Design review of an antibody Fv against cingulin

The target is cingulin from Streptococcus sanguinis, possibly a single domain of it: MLDRKERQKLDDAHDLRLKQFFRAEVILDSRMEEFEQHSHGLMEKVMEAFRAVPDASASPYLYKLEENLHDYRKEYNGMIDDILEQRYHENRSYYQKLDEK

The starting Fv, numbered sequentially along each chain, was: VH: QVHLVQSGSELKKPGASVKVSCKASGYPISYHLIKWVRQAPGQGLEWMGWIFPRFDAQAYAQGFTGRFVFSLDTSVDTAFLEISSLKTEDTGIYYCATDNRNRGEPDYRLNDYADVWGRGTLVTVSS VL: QSVLTQPPSASGTPGQSVNISCSGSSSNIGYYYVYWYQQLPGTAPKLLIYRNDFRPSGVPDRFSGSKSDTSASLAISGLRSEDEADYYCATTFNGGWRILFGGGTKLTVL

Computed backbone of the complex, before any changes:
């Protein structure tokens, strides 16, 4: 059983690490939103540009933009999964320290 | 379990300000990410953003980044939504919402849904 | 622009089954969990289904959710008059902290 000062020190450190994980999630979510909006804007510009070119198709370029969006989202999901895994291990470590004595 | 108690109806004129309160009971508000949701008369639900006292963080949905301000007073376990320069299109019911999950649950994103809702505060803006 | 599309209304008679659809895209329903909210007249929304097909404690098992590709469905079996309400699908969008709501479906029990 930890005394009040030792318990407070553990809680403060735990809260700080959880805050860092939370801020990382928020940043990643913001970047994903910006990239998705940017990607859709580019797709609109590509479609508009090809309306003026009667013998050309926009499809190969739209496909590449969709691939880029997919690849970006896959990277994002991987980074989110890494954060969630680290948060899980932090929580387990914290509760283990509360039970040690 | 946490319960959310919201302030009563408000009748305002365009150009005024309003401050809606959302008091948490059962658990300290500092443990909860508080979402704000708007519902215009006869319309659907619209997510406005959130405030998370524990980490001194907040975010606003697009369209709510100006006249809408989230704040809190942890000494009375109350979150606030302030709307300045009121317009008639601000008329609606404003809900605060959160979830009952404890700190430290594994395998979940923080606050990916809301299972605790306030009853809503009707704000009417008319000349 | 992300949108979740629901039929504006649905109806059924007591004892029947009804399905309420929610159409989205690969950027929302295709990647993220779906949630359903029930809003009885004059009340706040209530979480009915979370993470596609789980029910919170206290929600009868005659409510069920499903998801396929970029669409979701809420099924209500054994329809009762107290099920008359507005139903909203929702998903997270671009992560886990941003909520996107469908336009809502008004269910009438005749």
């Amino acid at each position: 059983m930890l005394d009040r000062k030792e318990r407070q020190k553990l809680d403060d450190a735990h809260d700080l690490r959880l805050k860092q994980f939370f801020r990382a999630e928020v940043i990643l979510d913001s970047r994903m939103e910006e990239f998705e909006q940017h990607s859709h804007g580019l797709m609109e510009k590509v479609m508009e540009a090809f309306r003026a070119v009667p013998d050309a198709s926009a499809s190969p370029y739209l496909y590449k933009l969709e691939e880029n969006l997919h690849d970006y989202r896959k990277e994002y999901n991987g980074m989110i999964d890494d954060i969630l895994e680290q948060r899980y291990h932090e929580n387990r470590s914290y509760y283990q320290k509360l039970d040690e004595k | 379990q946490v319960h959310l108690v919201q302030s009563g109806s408000e009748l305002k004129k365009p150009g005024a300000s309003v401050k809606v309160s959302c008091k948490a009971s059962g658990y300290p508000i500092s443990y909860h990410l508080i979402k704000w949701v708007r519902q215009a008369p006869g319309q659907g639900l619209e997510w406005m953003g959130w405030i998370f006292p524990r980490f001194d963080a907040q975010a606003y949905a697009q369209g709510f980044t100006g006249r809408f301000v989230f704040s809190l007073d942890t000494s009375v376990d109350t979150a606030f939504l302030e709307i300045s320069s009121l317009k008639t299109e601000d008329t609606g019911i404003y809900y605060c919402a959160t979830d009952n999950r404890n700190r430290g649950e594994p395998d979940y994103r923080l606050n990916d849904y809301a299972d605790v809702w306030g009853r809503g505060t009707l704000v009417t803006v008319s000349s | 622009q992300s949108v979740l599309t629901q039929p504006p209304s649905a109806s059924g008679t007591p004892g029947q089954s009804v399905n309420i659809s929610c159409s989205g895209s690969s950027s929302n329903i295709g990647y993220y969990y779906v949630y359903w909210y029930q809003q009885l007249p004059g009340t706040a929304p209530k979480l009915l289904i979370y993470r596609n097909d789980f029910r919170p404690s206290g929600v009868p098992d005659r409510f069920s959710g499903s998801k396929s590709d970029t669409s979701a469905s809420l099924a209500i079996s054994g329809l009762r008059s107290e099920d008359e309400a507005d139903y909203y699908c929702a998903t997270t969008f671009n992560g886990g902290w941003r909520i996107l709501f469908g336009g809502g479906t008004k269910l009438t029990v005749l």

All structures and effects on binding described here were computed, and none was measured in an experiment.

The first trial made the change R109S in heavy-chain CDR-H3. The arginine formed salt bridges with target E25 and D29 and lay against E25, I80 and L84. The variant scored below the starting design, which remained the parent sequence. It could not be placed on the target with confidence, so its contacts are unknown. Serine has neither the charge to pair with the acids nor the length to cover the hydrophobic residues, which probably explains the loss.

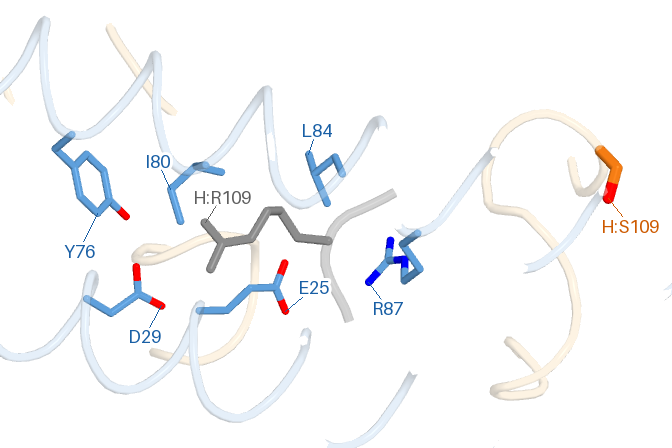
Heavy-chain R109S laid onto the earlier pose near target E25, D29, I80 and L84, with the old side chain gray, the new one orange and the target's residues blue. Throughout, dashed lines are the polar contacts of just the one model drawn; the text goes by what most predictions agree on, which may be fewer bonds.

Trial 2 changed an aspartate in the same loop that had no stable contact with the target, making heavy-chain D107K. The modelled interface improved, and this became the parent sequence. The lysine formed a salt bridge with target D81, suggesting that a positive charge suits this acidic stretch better than a negative one. The gain came despite shifts in CDR-L3, where light-chain N94 moved from target E33 to D29, and light-chain G95 and W97 lost their hydrogen bonds to target Y76 and D29, respectively.

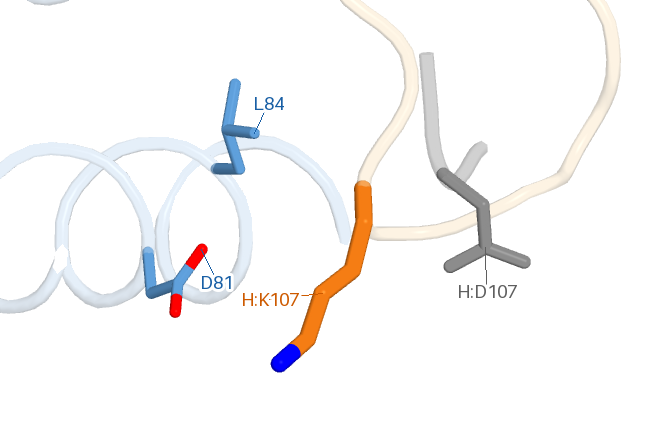
Heavy-chain D107K with target D81 and L84.

Trial 3 combined heavy-chain L110Y with light-chain Y31S. The leucine, in CDR-H3, rested on target F22, while the tyrosine, in CDR-L1, hydrogen-bonded to target H70 and leaned on R73. The pair outperformed the parent sequence in silico, and both changes were carried forward. Heavy-chain Y110 kept the F22 contact and light-chain S31 hydrogen-bonded to target R73, although light-chain N94 lost contacts with target M32 and E33. An aromatic ring may cover F22 better than leucine, and a small polar residue may fit better beside R73, but this trial could not divide the credit.

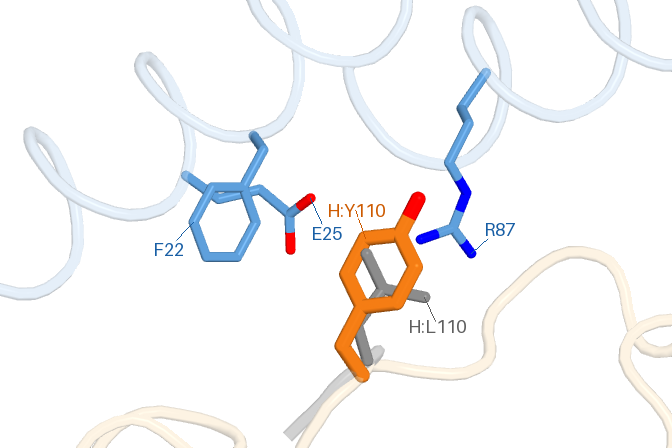
Heavy-chain L110Y with target F22, E25 and R87.

In trial 4, heavy-chain F55L was paired with light-chain Y32R. The CDR-H2 phenylalanine sat against target L18, K19 and F22, and the CDR-L1 tyrosine only grazed target M32, E36 and Y76. This variant was a poorer predicted binder and was dropped. The leucine reached the same residues as the phenylalanine, while the arginine found no lasting partner. A smaller contact surface at heavy-chain 55, the missing ring at light-chain 32, or both could have been responsible.

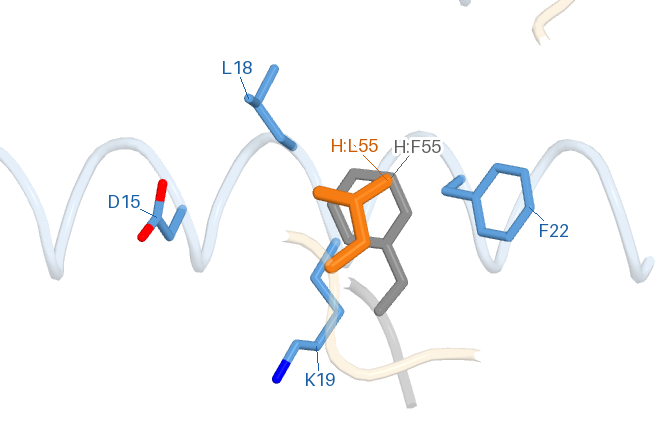
Heavy-chain F55L with target D15, L18, K19 and F22.

Trial 5 introduced heavy-chain F55V, at the same contact with target L18, K19 and F22, together with light-chain F93G, where a CDR-L3 phenylalanine brushed target E36. The modelled interface deteriorated, and neither change was kept. Valine touched K19 and F22 but fell short of L18, which heavy-chain R54 now contacted, and the glycine made no consistent contact. Valine may be too small for this patch, although glycine could also have loosened its own loop.

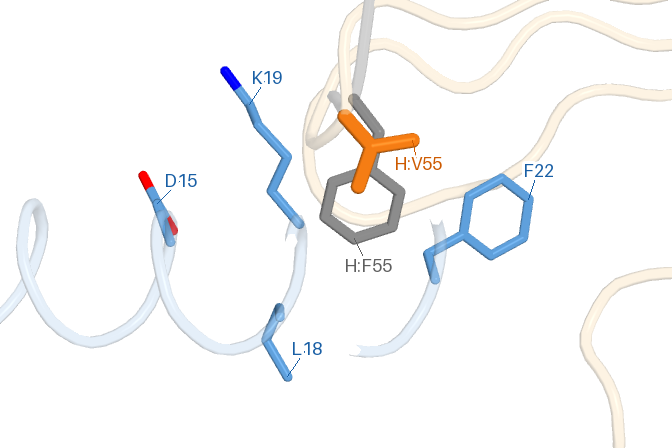
Heavy-chain F55V with target D15, L18, K19 and F22.

Trial 6 applied heavy-chain R109S to the current parent sequence, in which the arginine paired with target E25 and D29 and covered I80 and L84. It scored far below the parent and was discarded. Serine merely skimmed target L84 and R87, and heavy-chain P106 and Y108 lost their packing against target Y88 and R87. New contacts from heavy-chain A57 to target F22, and from light-chain W97 to target F22 and E25, did not compensate. The arginine thus appeared to hold the neighbouring part of CDR-H3 in place as well as supplying contacts of its own.

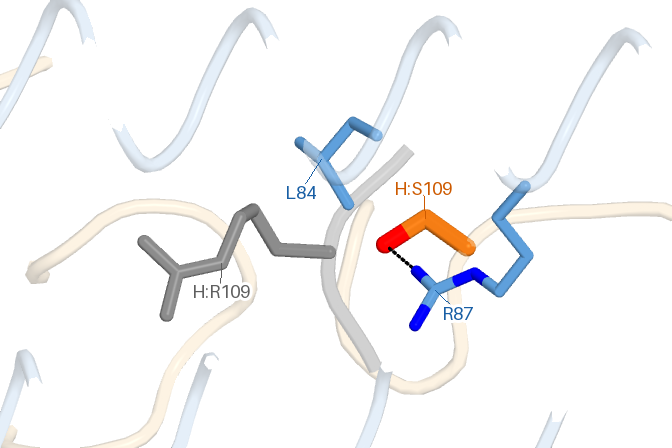
Heavy-chain R109S near target L84 and R87, with the old binder laid onto the new pose.

Heavy-chain P106R, in trial 7, replaced a CDR-H3 proline that lay against target Y88. The variant scored about level with the parent sequence, which stayed in place. Arginine preserved the Y88 contact and added a salt bridge with target E85. Light-chain Y32 also gained a hydrogen bond to target E36, and light-chain N94 settled against target M32 and Y76. These additions do not explain the flat result, though the cost of ordering a flexible side chain may have offset them.

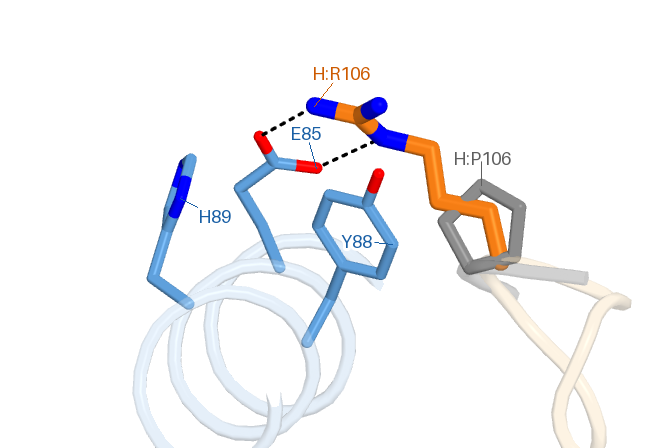
Heavy-chain P106R with target E85, Y88 and H89.

Trial 8 tested light-chain F93K, at the phenylalanine that lightly touched target E36. Predicted binding was essentially unchanged, and the change was not adopted. The lysine did form a salt bridge with E36. Such a pair may be worth little at the margin of an interface, where water competes for both charges.

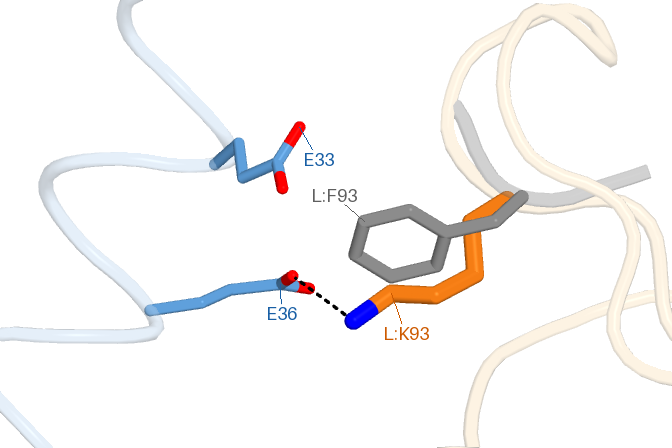
Light-chain F93K with target E33 and E36.

Trial 9 made light-chain R98K in CDR-L3, where the arginine formed a salt bridge with target E33. The variant performed much like the parent sequence in silico, so arginine was retained. Lysine made the same bridge, while heavy-chain A57 gained contact with target F22 and light-chain N94 hydrogen-bonded to E33. Either positive side chain seemed able to serve here.

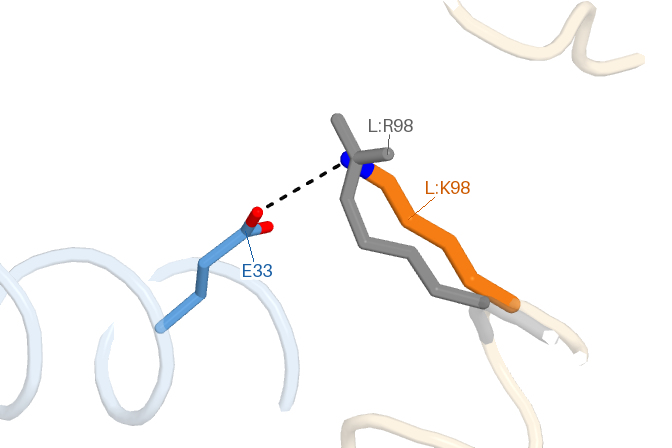
Light-chain R98K with target E33.

Trial 10 brought together heavy-chain P106S and Y108E. The proline rested on target Y88, and the tyrosine lay against target R87 while hydrogen-bonding to it through the backbone. The result was a better predicted binder, and it became the parent sequence. S106 and E108 each had a backbone hydrogen bond to R87, and heavy-chain K107 took over the packing on Y88. Removing proline may have let the loop settle closer to the helix. Glutamate may also complement the charge of R87, although no salt bridge between them appeared. Neither change was tested alone.

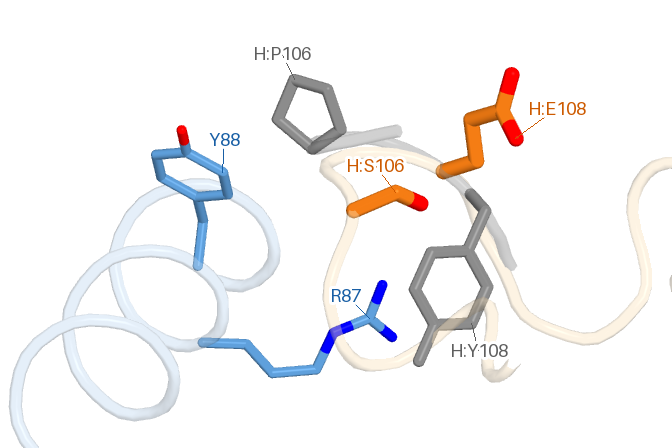
Heavy-chain P106S and Y108E with target R87 and Y88.

Trial 11 joined heavy-chain S106R to light-chain G96R. The serine had its backbone hydrogen bond to target R87, and the glycine, in CDR-L3, made only slight contact with target Y76. The combination underperformed in silico and was set aside. Heavy-chain R106 packed on target E85 and Y88 and formed a salt bridge with E85, while heavy-chain K107, by then paired with E85, lost its contacts with both. Light-chain R96 hydrogen-bonded to target S30, but light-chain R98 lost its bridge to target E33. The new arginines appeared to displace existing contacts, which would also fit the lack of benefit from arginine at heavy-chain 106 in trial 7.

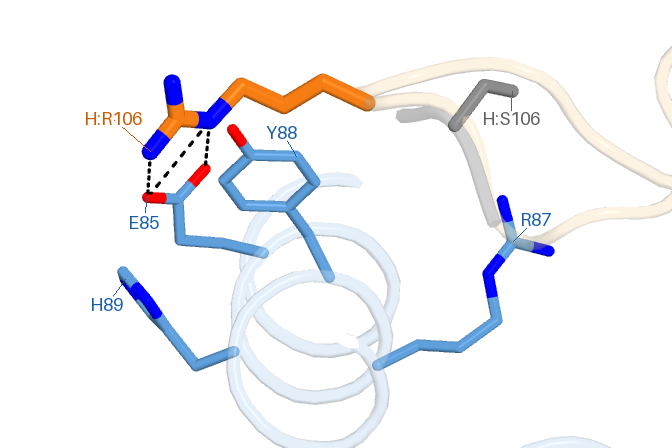
Heavy-chain S106R with target E85, R87, Y88 and H89.

Trial 12 put light-chain G96R, at the glycine near target Y76, alongside heavy-chain G104L, where a CDR-H3 glycine made backbone hydrogen bonds to target R87 and N91. This variant scored below the parent sequence and was not kept. The leucine lay against target Y95 without those hydrogen bonds, and the arginine only brushed target D29 and E33. Light-chain W97 lost its packing on target D29, though light-chain S31 engaged target R73. Either glycine may permit a backbone shape that larger residues disfavor, but the trial did not separate their effects.

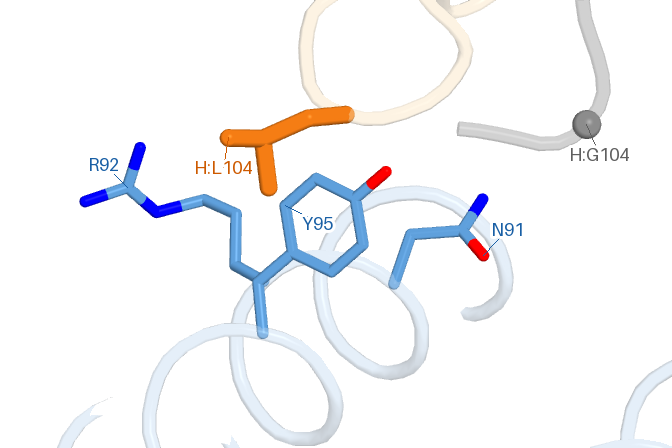
Heavy-chain G104L near target N91, R92 and Y95, with the old binder laid onto the new pose.

Trial 13 combined heavy-chain F55V and Y110R. The phenylalanine covered target L18, K19 and F22, and the tyrosine contacted target F22 and R87. The modelled interface deteriorated sharply, leaving the parent sequence unchanged. No reliable placement emerged, so there were no new contacts to interpret. Stripping both rings from around F22 while putting a positive charge near R87 is a plausible cause, though the share of each change is unknown.

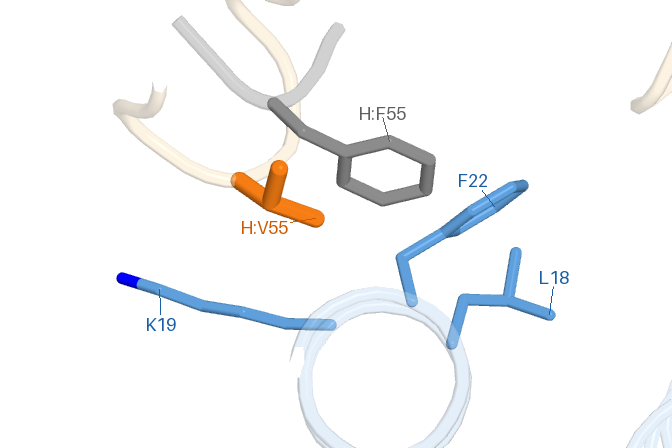
Heavy-chain F55V with target L18, K19 and F22.

Trial 14 restored the original tyrosine with light-chain S31Y. The serine had only glancing contact with target R73 and N77 in this parent sequence. The reversion was a poorer predicted binder, so serine stayed. Tyrosine packed on R73, light-chain Y32 hydrogen-bonded to target E36, and light-chain R98 packed on target E33, but light-chain S26 lost its backbone hydrogen bond to R73. The bulky ring may have kept R73 from the loop backbone. This suggests that Y31S contributed in trial 3, without establishing what L110Y added.

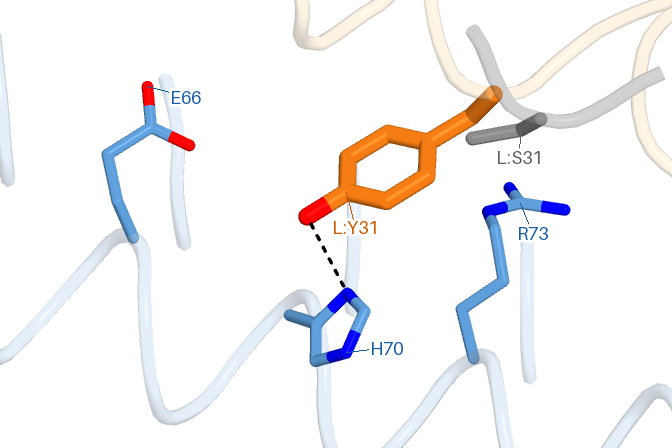
Light-chain S31Y with target E66, H70 and R73.

Trial 15 made heavy-chain R109S where the arginine now hydrogen-bonded to target Y76, besides pairing with E25 and D29 and lying across I80 and L84. The variant underperformed by a wide margin in silico and was dropped. Serine was left with faint contacts to E25 and L84, and a new hydrogen bond from light-chain S31 to target R73 did not make up the difference. The changes accepted elsewhere had apparently not reduced the dependence on this arginine.

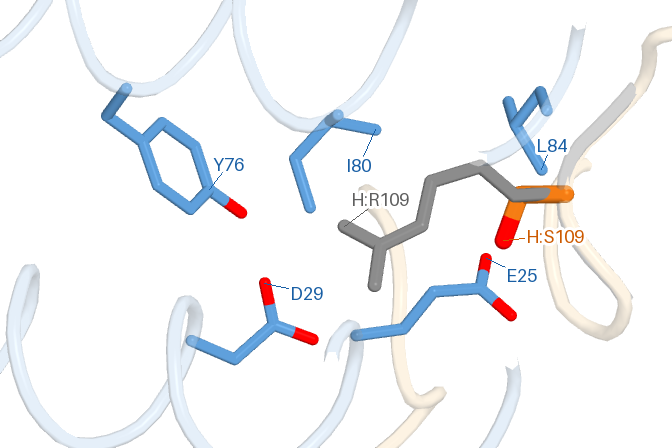
Heavy-chain R109S with target E25, D29, Y76, I80 and L84.

The best design overall came from trial 10 and carried heavy-chain P106S, D107K, Y108E and L110Y with light-chain Y31S. It scored far above the starting design, and its interface was predicted with moderate confidence.

Its sequence was: VH: QVHLVQSGSELKKPGASVKVSCKASGYPISYHLIKWVRQAPGQGLEWMGWIFPRFDAQAYAQGFTGRFVFSLDTSVDTAFLEISSLKTEDTGIYYCATDNRNRGESKERYNDYADVWGRGTLVTVSS VL: QSVLTQPPSASGTPGQSVNISCSGSSSNIGSYYVYWYQQLPGTAPKLLIYRNDFRPSGVPDRFSGSKSDTSASLAISGLRSEDEADYYCATTFNGGWRILFGGGTKLTVL

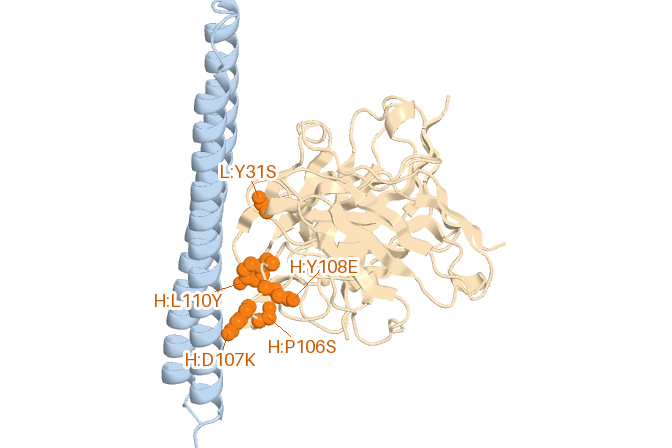
The whole final complex, with the target pale blue, the binder pale orange and the side chains that differ from the start shown as orange spheres.

Against this helical face, the predictions most clearly favor arginine at heavy-chain 109, whose charged tip meets target E25 and D29 while its long stem covers I80 and L84. They also favor a largely aromatic cluster around target F22, made of heavy-chain W50, F52, F55, A57 and Y110, although the evidence for F55 and Y110 came only from paired changes and the other positions were not varied. Near target D81 and E85, lysine is preferred to aspartate at heavy-chain 107. The CDR-H3 backbone should stay close to target R87 and N91, an arrangement seen with heavy-chain G104, S106 and E108. On the light chain, the models favor serine over tyrosine at 31, beside target R73, and accept arginine or lysine at 98, opposite target E33.

The predictions argue against shortening heavy-chain R109 to serine and, more tentatively, against removing rings around target F22 or putting large side chains at heavy-chain G104 and light-chain G96. Extra salt bridges from heavy-chain 106 or light-chain 93 brought no predicted gain, so a nearby target acid is not in itself a reason to add a positive charge.